Target, an RNA-binding S4 domain-containing protein from Alphaproteobacteria: MRIDRFLFFIRLVKSRTLAQGIVAEGRIRIDGRRAAKPSEEVREGSVIALPLRGEVRVIRVLTLPKRRGPPAEARAHYDEIPANVSQENGGD

Starting binder, a nanobody (VHH): QVQLQESGGGLVQPGGSLRLSCTASESNVNYVILGWYRQISGKERELVARIIIVGNKIDYSDSVKGRFTITRDNTKNTVYLQMNSLKRGDTAVYYCNALYNRNNEAHDIWGQGTQVTVSS

Predicted starting complex, target first:
């Protein structure tokens, strides 16, 4: 499934155009690889890292959505991996 | 920048064992995932094993489950891949991988890779 469609279907972004823009900025990772184009493949078990609202989001794909459904349906397709652990020295 | 140093690759006969090591250059980094991927010649890079740091959850690909074991030595900033019952189909370049969060930005880094060859 395309990354741009996936992000739209699971309601992490409001439109496919916005998803395509985020991918084009080069800040999305899929299974350790930078997503170079909006058509990059997402599979069940993929780990996706992306910036949203000033924070890093890391998600694991559980199942692939067939539509942009209601929020509860969208949320069932992925798990959140905690990525924002507090640290006193976040980088020197 | 965090850097990853791999070791332990080589030539081994079918049924043999190898242990890969990967040491990260920085210890005070907010690591999210540490793991191993491999690239079999002519194929795309694929997951072998990864550790999700919070909760210490481990994912294995189905092709290695029961034969390979990933472990982490937090005190030495090192992750290991113990590979037992090796098969010719395990021949690949093995890459250490880390995903970490620094300054609200995801960083994804790779080692240079180490060759594992399973051949009689």
């Amino acid at each position: 499934m395309r990354i741009d469609r996936f992000l739209f279907f699971i309601r992490l972004v409001k439109s496919r155009t916005l998803a395509q823009g985020i991918v084009a900025e080069g800040r999305i990772r899929i299974d350790g690889r930078r997503a170079a184009k909006p058509s990059e493949e997402v599979r069940e078990g993929s780990v996706i890292a992306l910036p949203l609202r000033g924070e890093v989001r890391v998600i694991r794909v559980l199942t692939l959505p067939k539509r942009r459904g209601p929020p509860a349906e969208a949320r069932a397709h992925y798990d959140e991996i905690p990525a924002n652990v507090s640290q006193e020295n976040g980088g020197d | 920048q965090v850097q990853l140093q791999e070791s332990g690759g080589g030539l081994v006969q079918p049924g043999g064992s190898l242990r890969l090591s990967c040491t990260a250059s920085e210890s005070n980094v907010n690591y999210v995932i540490l793991g191993w991927y491999r690239q079999i010649s002519g194929k795309e890079r694929e997951l072998v094993a990864r550790i999700i740091i919070v909760g210490n959850k481990i994912d294995y690909s189905d092709s290695v489950k029961g034969r390979f074991t990933i472990t982490r030595d937090n005190t030495k900033n090192t992750v290991y891949l113990q590979m037992n019952s090796l098969k010719r189909g395990d021949t690949a370049v093995y890459y250490c991988n880390a995903l970490y969060n620094r300054n609200n930005e995801a960083h994804d880094i790779w080692g240079q890779g180490t060759q594992v060859t399973v051949s009689s």

The nanobody meets a surface of strands and loops. Target Val47, Val56, Val58 and Ile81 offer nonpolar contacts, Arg29, Asp31 and Arg60 carry charges, and Gly32 offers backbone for hydrogen bonding. All structures and binding outcomes here are computed predictions, not laboratory measurements.

Numbering runs sequentially along each chain rather than following an antibody scheme. Every substitution is in the binder, and each round is compared with the incumbent, the best design so far.

## Round 1

Problem: Is Ile33→Val/Asn104→Lys predicted to bind worse than the incumbent?

Solution: Yes, worse. Ile33 in CDR1 rests against target Val47, while Asn104 in CDR3 only grazes target Gly54, Val56 and Asn84. Shortening Ile33 may weaken a nonpolar contact, but the variant has no reliable placement to confirm this. The starting design stays.

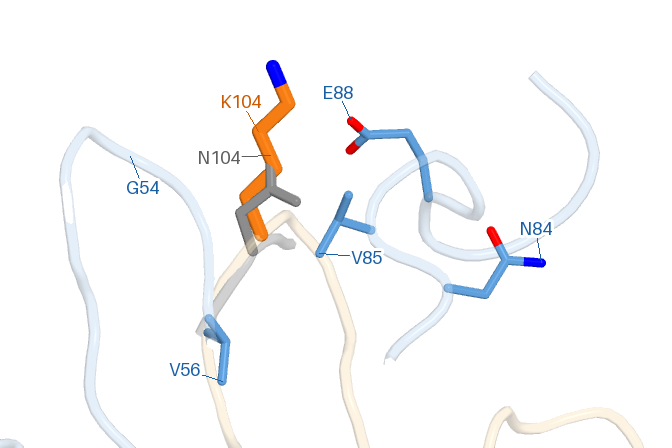
Asn104→Lys near target Gly54, Val56 and Asn84, with the old side chain gray, the new one orange and target residues blue. Dashes in these pictures mark polar contacts in a single prediction; the text goes by what most predictions agree on, which may be fewer bonds.

## Round 2

Problem: What is the predicted binding outcome of Arg50→Asp/Leu99→Val?

Solution: No meaningful shift, so the incumbent stays. Arg50 in CDR2 forms a salt bridge with target Asp31 and hydrogen-bonds to the target's Gly45 backbone. In a different pose, Asp50 pairs with target Arg29 instead, and CDR3 position 99 trades target Val58 for Val56. One charge pair may stand in for the other.

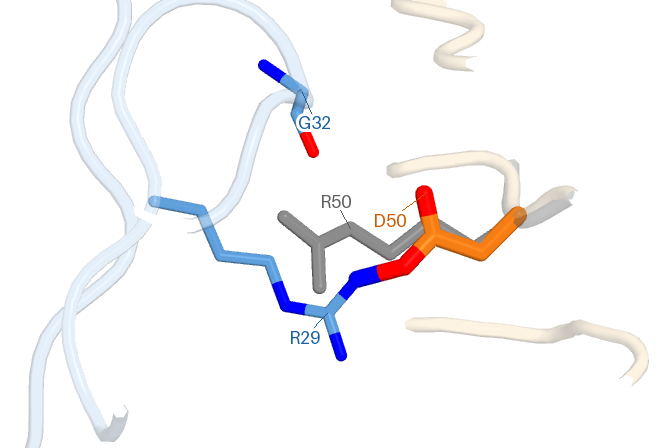
Arg50→Asp near target Arg29 and Gly32, with the old binder laid onto the new pose.

## Round 3

Problem: Does Arg50→Gln/Lys57→Tyr/Leu99→Ile improve predicted binding?

Solution: No, it is a step backward, with an uncertain pose. Tyr57 removes a CDR2 positive charge close to target Arg60, and Ile99 reshapes the side chain meeting target Val58. Neutral Gln50 can form neither salt bridge seen at that position, which may outweigh any relief from repulsion.

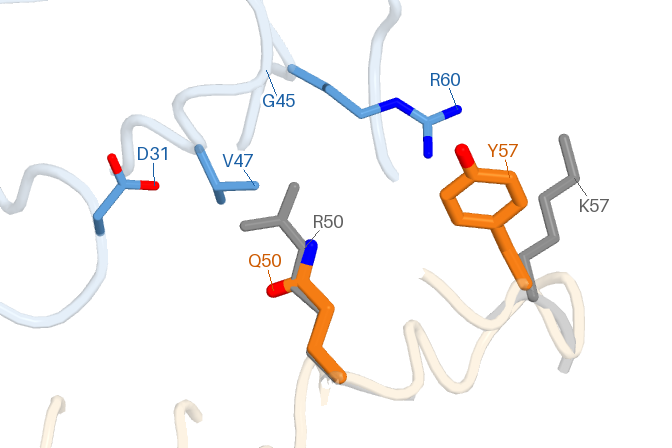
Arg50→Gln/Lys57→Tyr near target Asp31, Gly45 and Arg60, laid onto the earlier pose.

## Round 4

Problem: Would Ile52→Asn/Asp108→Asn make a stronger or weaker candidate?

Solution: Much weaker, the prediction suggests, and no dependable pose emerges. Ile52 in CDR2 lies against target Ile81, a poor partner for a polar amide. Asp108 in CDR3 touches target Arg29 and hydrogen-bonds to the target's Gly32 backbone, so losing its charge could also hurt.

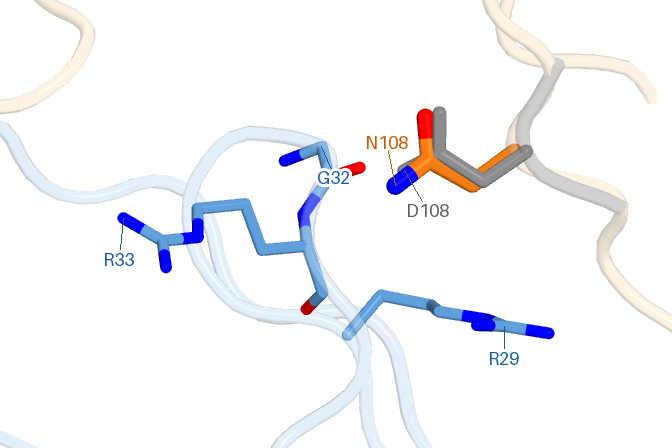
Asp108→Asn near target Arg29, Gly32 and Arg33, laid onto the earlier pose.

## Round 5

Problem: Is Val54→Ile/Ala106→Val expected to bind worse than the incumbent?

Solution: Yes, far worse. Val54 in CDR2 contacts target Pro82 and Val85, and Ala106 in CDR3 contacts target Val56. Both replacements stay nonpolar but grow. Their shapes may fit poorly, though the model cannot place the variant reliably.

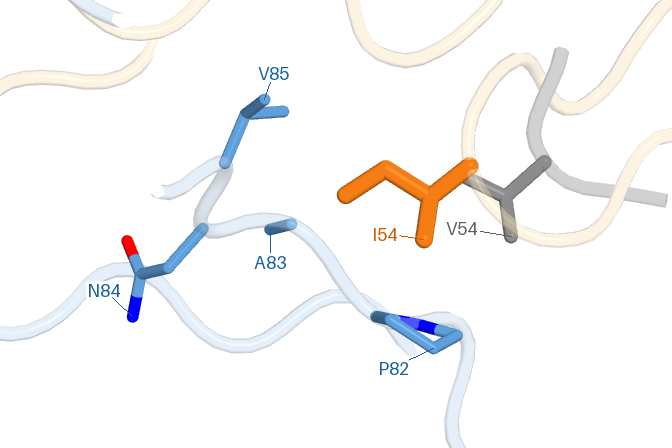
Val54→Ile near target Pro82 and Val85.

## Round 6

Problem: How does Leu99→Met/Asn104→Thr/Glu105→His affect predicted binding?

Solution: A large reduction, with the pose unresolved. Flexible methionine replaces the leucine against target Val58, and threonine alters a marginal contact. Glu105 in CDR3 only brushes target Arg27 and Val56, but histidine may forfeit an attraction to that arginine.

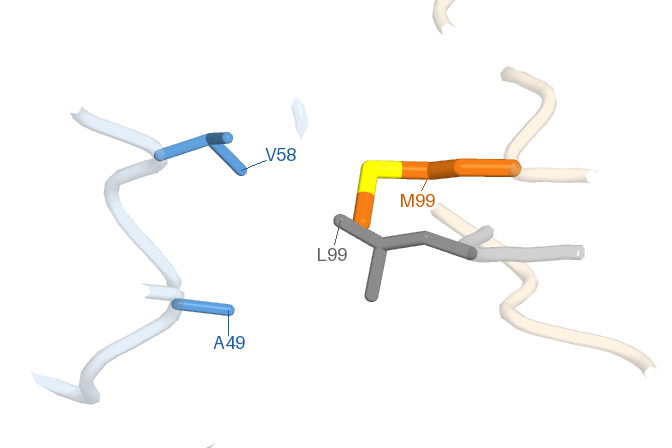
Leu99→Met near target Ala49 and Val58.

## Round 7

Problem: Is Val54→Pro/Asn103→Gly/Asp108→Thr a predicted improvement?

Solution: No, it is a long step backward and yields no trustworthy pose. Proline replaces the valine against target Pro82 and Val85, and glycine may loosen CDR3 where it has no lasting contact. As in round 4, the acid beside target Arg29 disappears, making it a shared suspect.

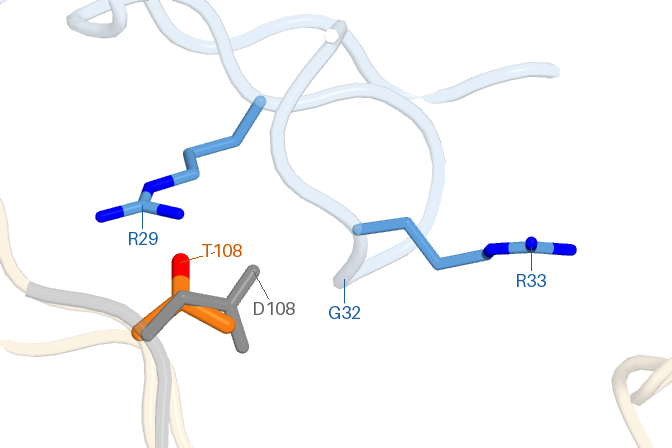
Asp108→Thr near target Arg29, Gly32 and Arg33, laid onto the earlier pose.

## Round 8

Problem: Would Val54→Ile/Asn104→Pro be a stronger or weaker candidate?

Solution: Far weaker in the model, which settles on no clear pose. Ile54 again adds bulk where valine meets target Pro82 and Val85. Proline restricts the backbone at lightly engaged position 104, so either substitution could be responsible.

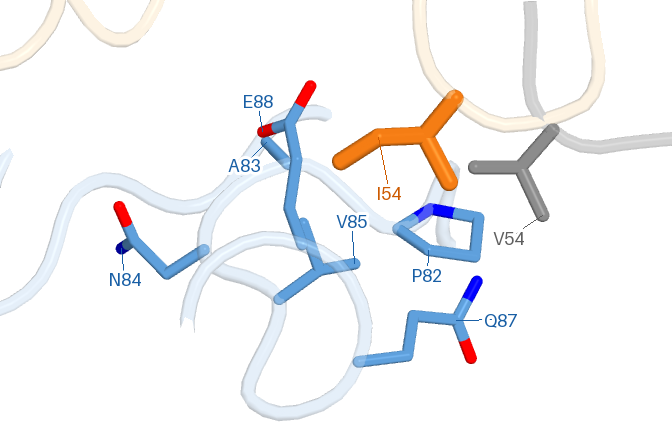
Val54→Ile near target Pro82, Val85 and Gln87.

## Round 9

Problem: Is Asn103→Thr/Asn104→Leu predicted to bind worse than the incumbent?

Solution: Yes, far worse, and its placement is uncertain. Asn103 has no persistent target contact and Asn104 only skims the surface, so contacts do not explain the loss. Asparagine tolerates unusual backbone angles, and these two may help shape CDR3.

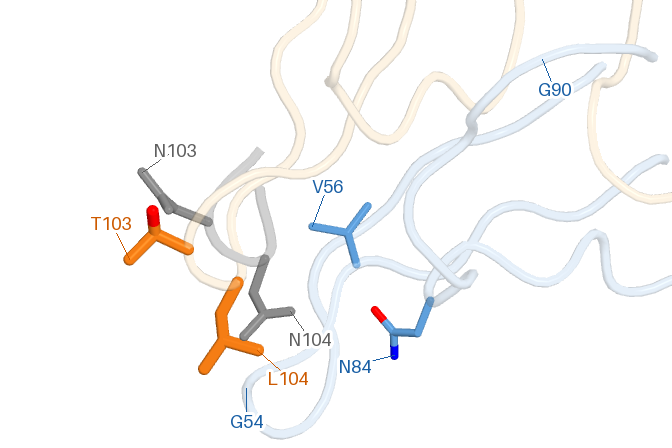
Asn103→Thr/Asn104→Leu near target Gly54, Val56 and Asn84.

## Round 10

Problem: What binding outcome is predicted for Ile33→Phe/Val54→Arg/Arg102→Leu?

Solution: A large reduction, without a credible pose. Phe33 brings a bulky ring to the contact with target Val47, and Arg54 puts a long, charged side chain where valine meets target Pro82 and Val85. Either may be a mismatch. Arg102 in CDR3 has no stable contact to lose.

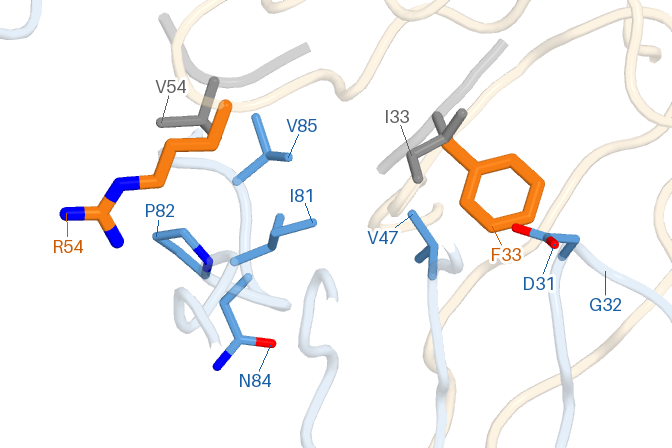
Ile33→Phe/Val54→Arg near target Val47, Pro82 and Val85.

## Round 11

Problem: Does Gly55→Pro/Ile58→Thr/Ala106→Pro improve on the incumbent in the prediction?

Solution: Yes, an improvement, and all three substitutions carry forward. Whereas Ala106 meets only target Val56, Pro106 nestles among target Arg29, Ala49, Leu50, Pro51 and Val56. Binder Asn104 gains a hydrogen bond to the target's Gly54 backbone, and binder Glu105 gains a salt bridge with target Arg27.

The compact proline ring plausibly fills this largely nonpolar patch and steadies CDR3. Positions 55 and 58 in CDR2 make no lasting contact before or after, but indirect contributions remain possible.

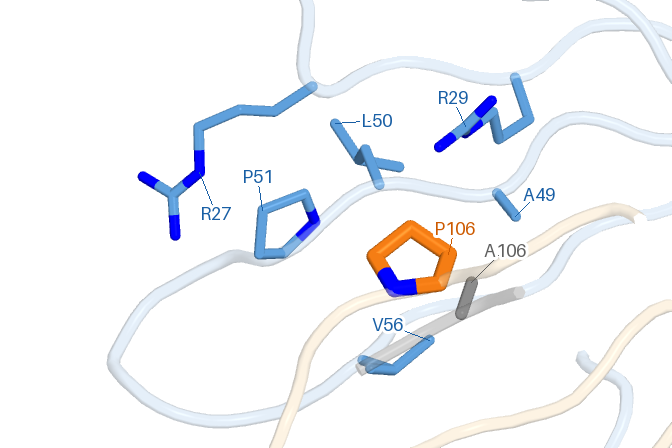
Ala106→Pro near target Arg29, Ala49, Leu50, Pro51 and Val56.

## Round 12

Problem: Would Val54→Met/Pro106→Trp make a stronger or weaker candidate?

Solution: Much weaker, by prediction, with no settled pose. Tryptophan is probably too large for the space proline occupies between target Arg29 and Val56. Methionine also lengthens the side chain against target Pro82, so the cause is not isolated.

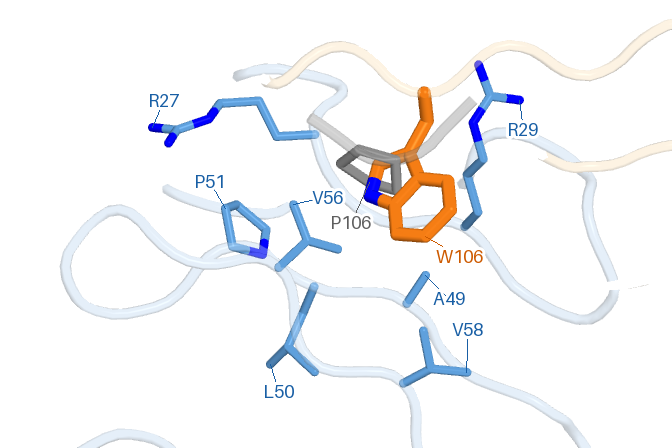
Pro106→Trp near target Arg29, Ala49, Pro51 and Val56.

## Round 13

Problem: Is Tyr31→Leu/Asn104→Phe expected to bind worse than the incumbent?

Solution: No, they are comparable, and the incumbent stays. CDR1 position 31 keeps its hydrogen bond to target Gln87, which uses the binder's backbone. Phe104 loses the hydrogen bond to target Gly54 but still lies against that residue, suggesting the bond is dispensable here.

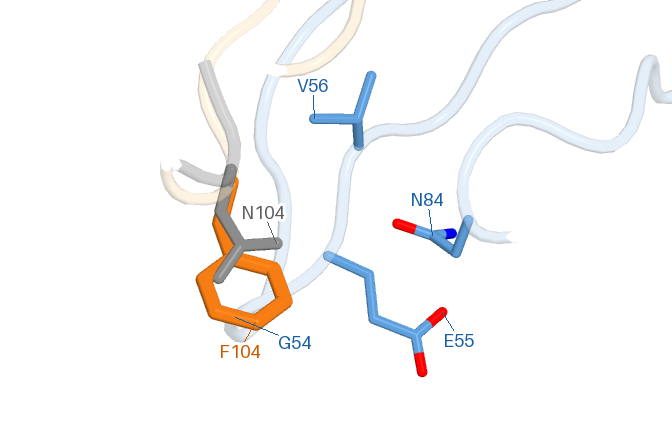
Asn104→Phe near target Gly54, Glu55 and Val56.

## Round 14

Problem: What is the predicted binding outcome of Val54→Pro/Leu99→Ile?

Solution: An improvement, and this variant becomes the incumbent. The pose shifts, taking position 99 from target Ala49 and Val58 to Arg29 and Gly32. Position 54 goes from resting against target Pro82 to grazing it and target Ile81.

Binder Ile52 gains target Val47, and binder Asn97 gains contact with target Gly32, including a hydrogen bond to its backbone. These gains may outweigh the contacts that binder Asn30 and Val32 lose with target Ala83, and that Val32 loses with target Val58. Both substitutions appear in poorer variants in rounds 3 and 7, so their value seems to depend on context.

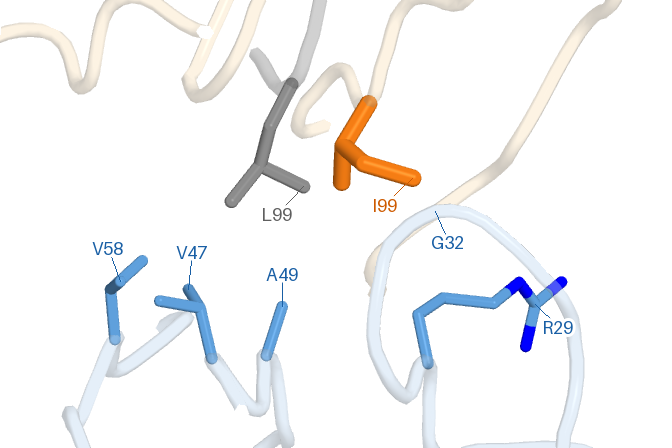
Leu99→Ile near target Arg29, Gly32, Ala49 and Val58.

## Round 15

Problem: Is Ile52→Leu/Pro55→Lys/Asn97→Met an improvement in predicted binding?

Solution: No, it is a major step backward. Leu52 still meets target Val47 and Ile81, but Lys55 loses proline's light touch on Ile81. Met97 stays against target Gly32 without the hydrogen bond, and binder Trp110 loses target Arg33. Binder Val32 and Ile33 gain target Val58 and Val47 respectively, apparently too little to offset a weaker hold on the target's Gly32 loop.

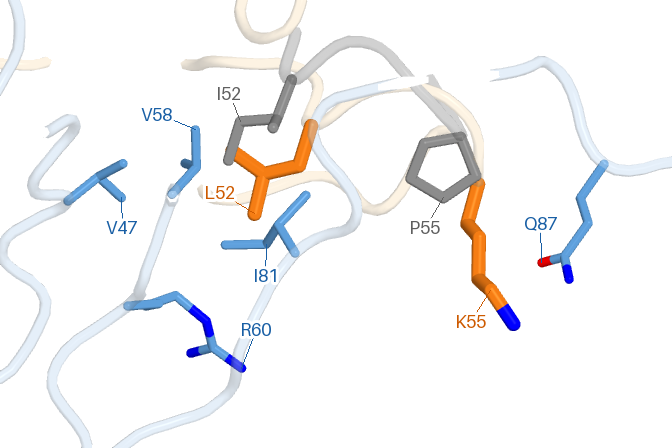
Ile52→Leu/Pro55→Lys near target Val47 and Ile81.

## Round 16

Problem: Would Ile52→Asp/Pro106→Asp be a stronger or weaker candidate?

Solution: Far weaker, according to the model, and no reliable pose is found. Acids replace side chains that meet target Val47 and Ile81 at one spot and Ala49, Leu50, Pro51 and Val56 at the other. Burying charge on these nonpolar surfaces is probably costly, even with target Arg29 nearby.

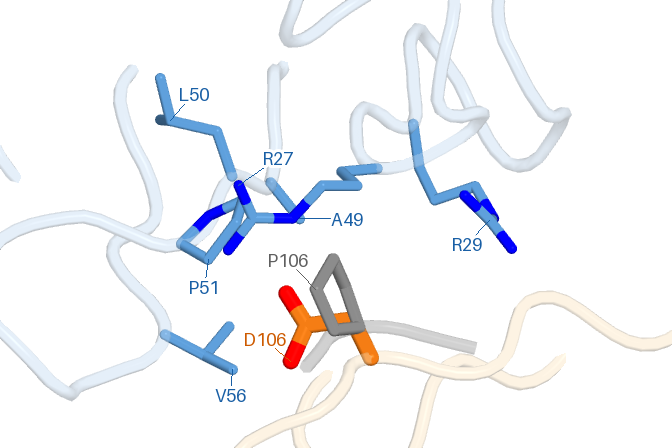
Pro106→Asp near target Arg29, Ala49, Pro51 and Val56, laid onto the earlier pose.

## Round 17

Problem: Is Ile52→Val/Asp59→Ser/Pro106→Asp predicted to bind worse than the incumbent?

Solution: Yes, far worse, again with an uncertain pose. Val52 offers less surface to target Val47 and Ile81, and Ser59 in CDR2 cannot keep the salt bridge with target Arg60. Asp106 is common to this loss and the previous one, which implicates it without isolating it.

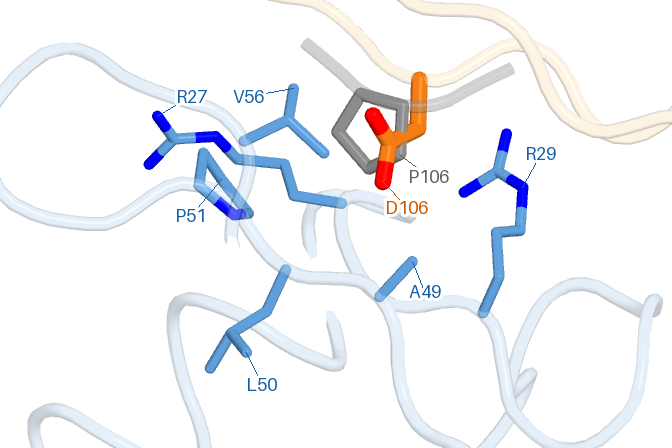
Pro106→Asp near target Arg27, Arg29, Leu50 and Val56, laid onto the earlier pose.

## What the predictions favor

The best design comes from round 14 and carries Val54→Pro/Gly55→Pro/Ile58→Thr/Leu99→Ile/Ala106→Pro. It has a confidently modelled interface and is predicted to bind far better than the start.

Final sequence: QVQLQESGGGLVQPGGSLRLSCTASESNVNYVILGWYRQISGKERELVARIIIPPNKTDYSDSVKGRFTITRDNTKNTVYLQMNSLKRGDTAVYYCNAIYNRNNEPHDIWGQGTQVTVSS

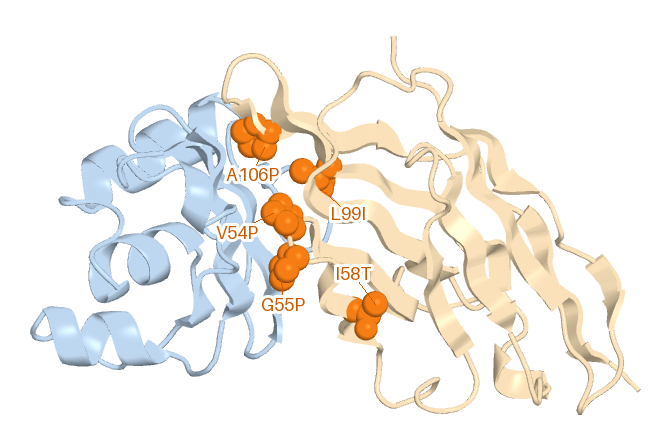
The final complex, with the target pale blue, the binder pale orange and side chains that differ from the start as orange spheres.

The predictions favor well-fitted nonpolar side chains: Pro106 in the patch around target Ala49, Pro51 and Val56, Ile52 against target Val47 and Ile81, and Ile99 beside target Arg29 and Gly32. The target's Asp31–Gly32 backbone suits hydrogen-bonding partners, supplied by Asn97 and framework residues Tyr37 and Trp110.

They also favor complementary charges. Binder Glu105, Asp108 and Asp59 pair with target Arg27, Arg29 and Arg60 respectively. Binder Arg50 pairs with target Asp31, and binder Lys57 with target Asp79, despite lying near target Arg60.

Since substitutions are always tested in groups, the cautions are inferences. The predictions argue against bulk or an acid at binder position 106, longer side chains at 54, replacing Ile52, neutralizing Arg50 or Asp108, and giving up the hydrogen bond from Asn97.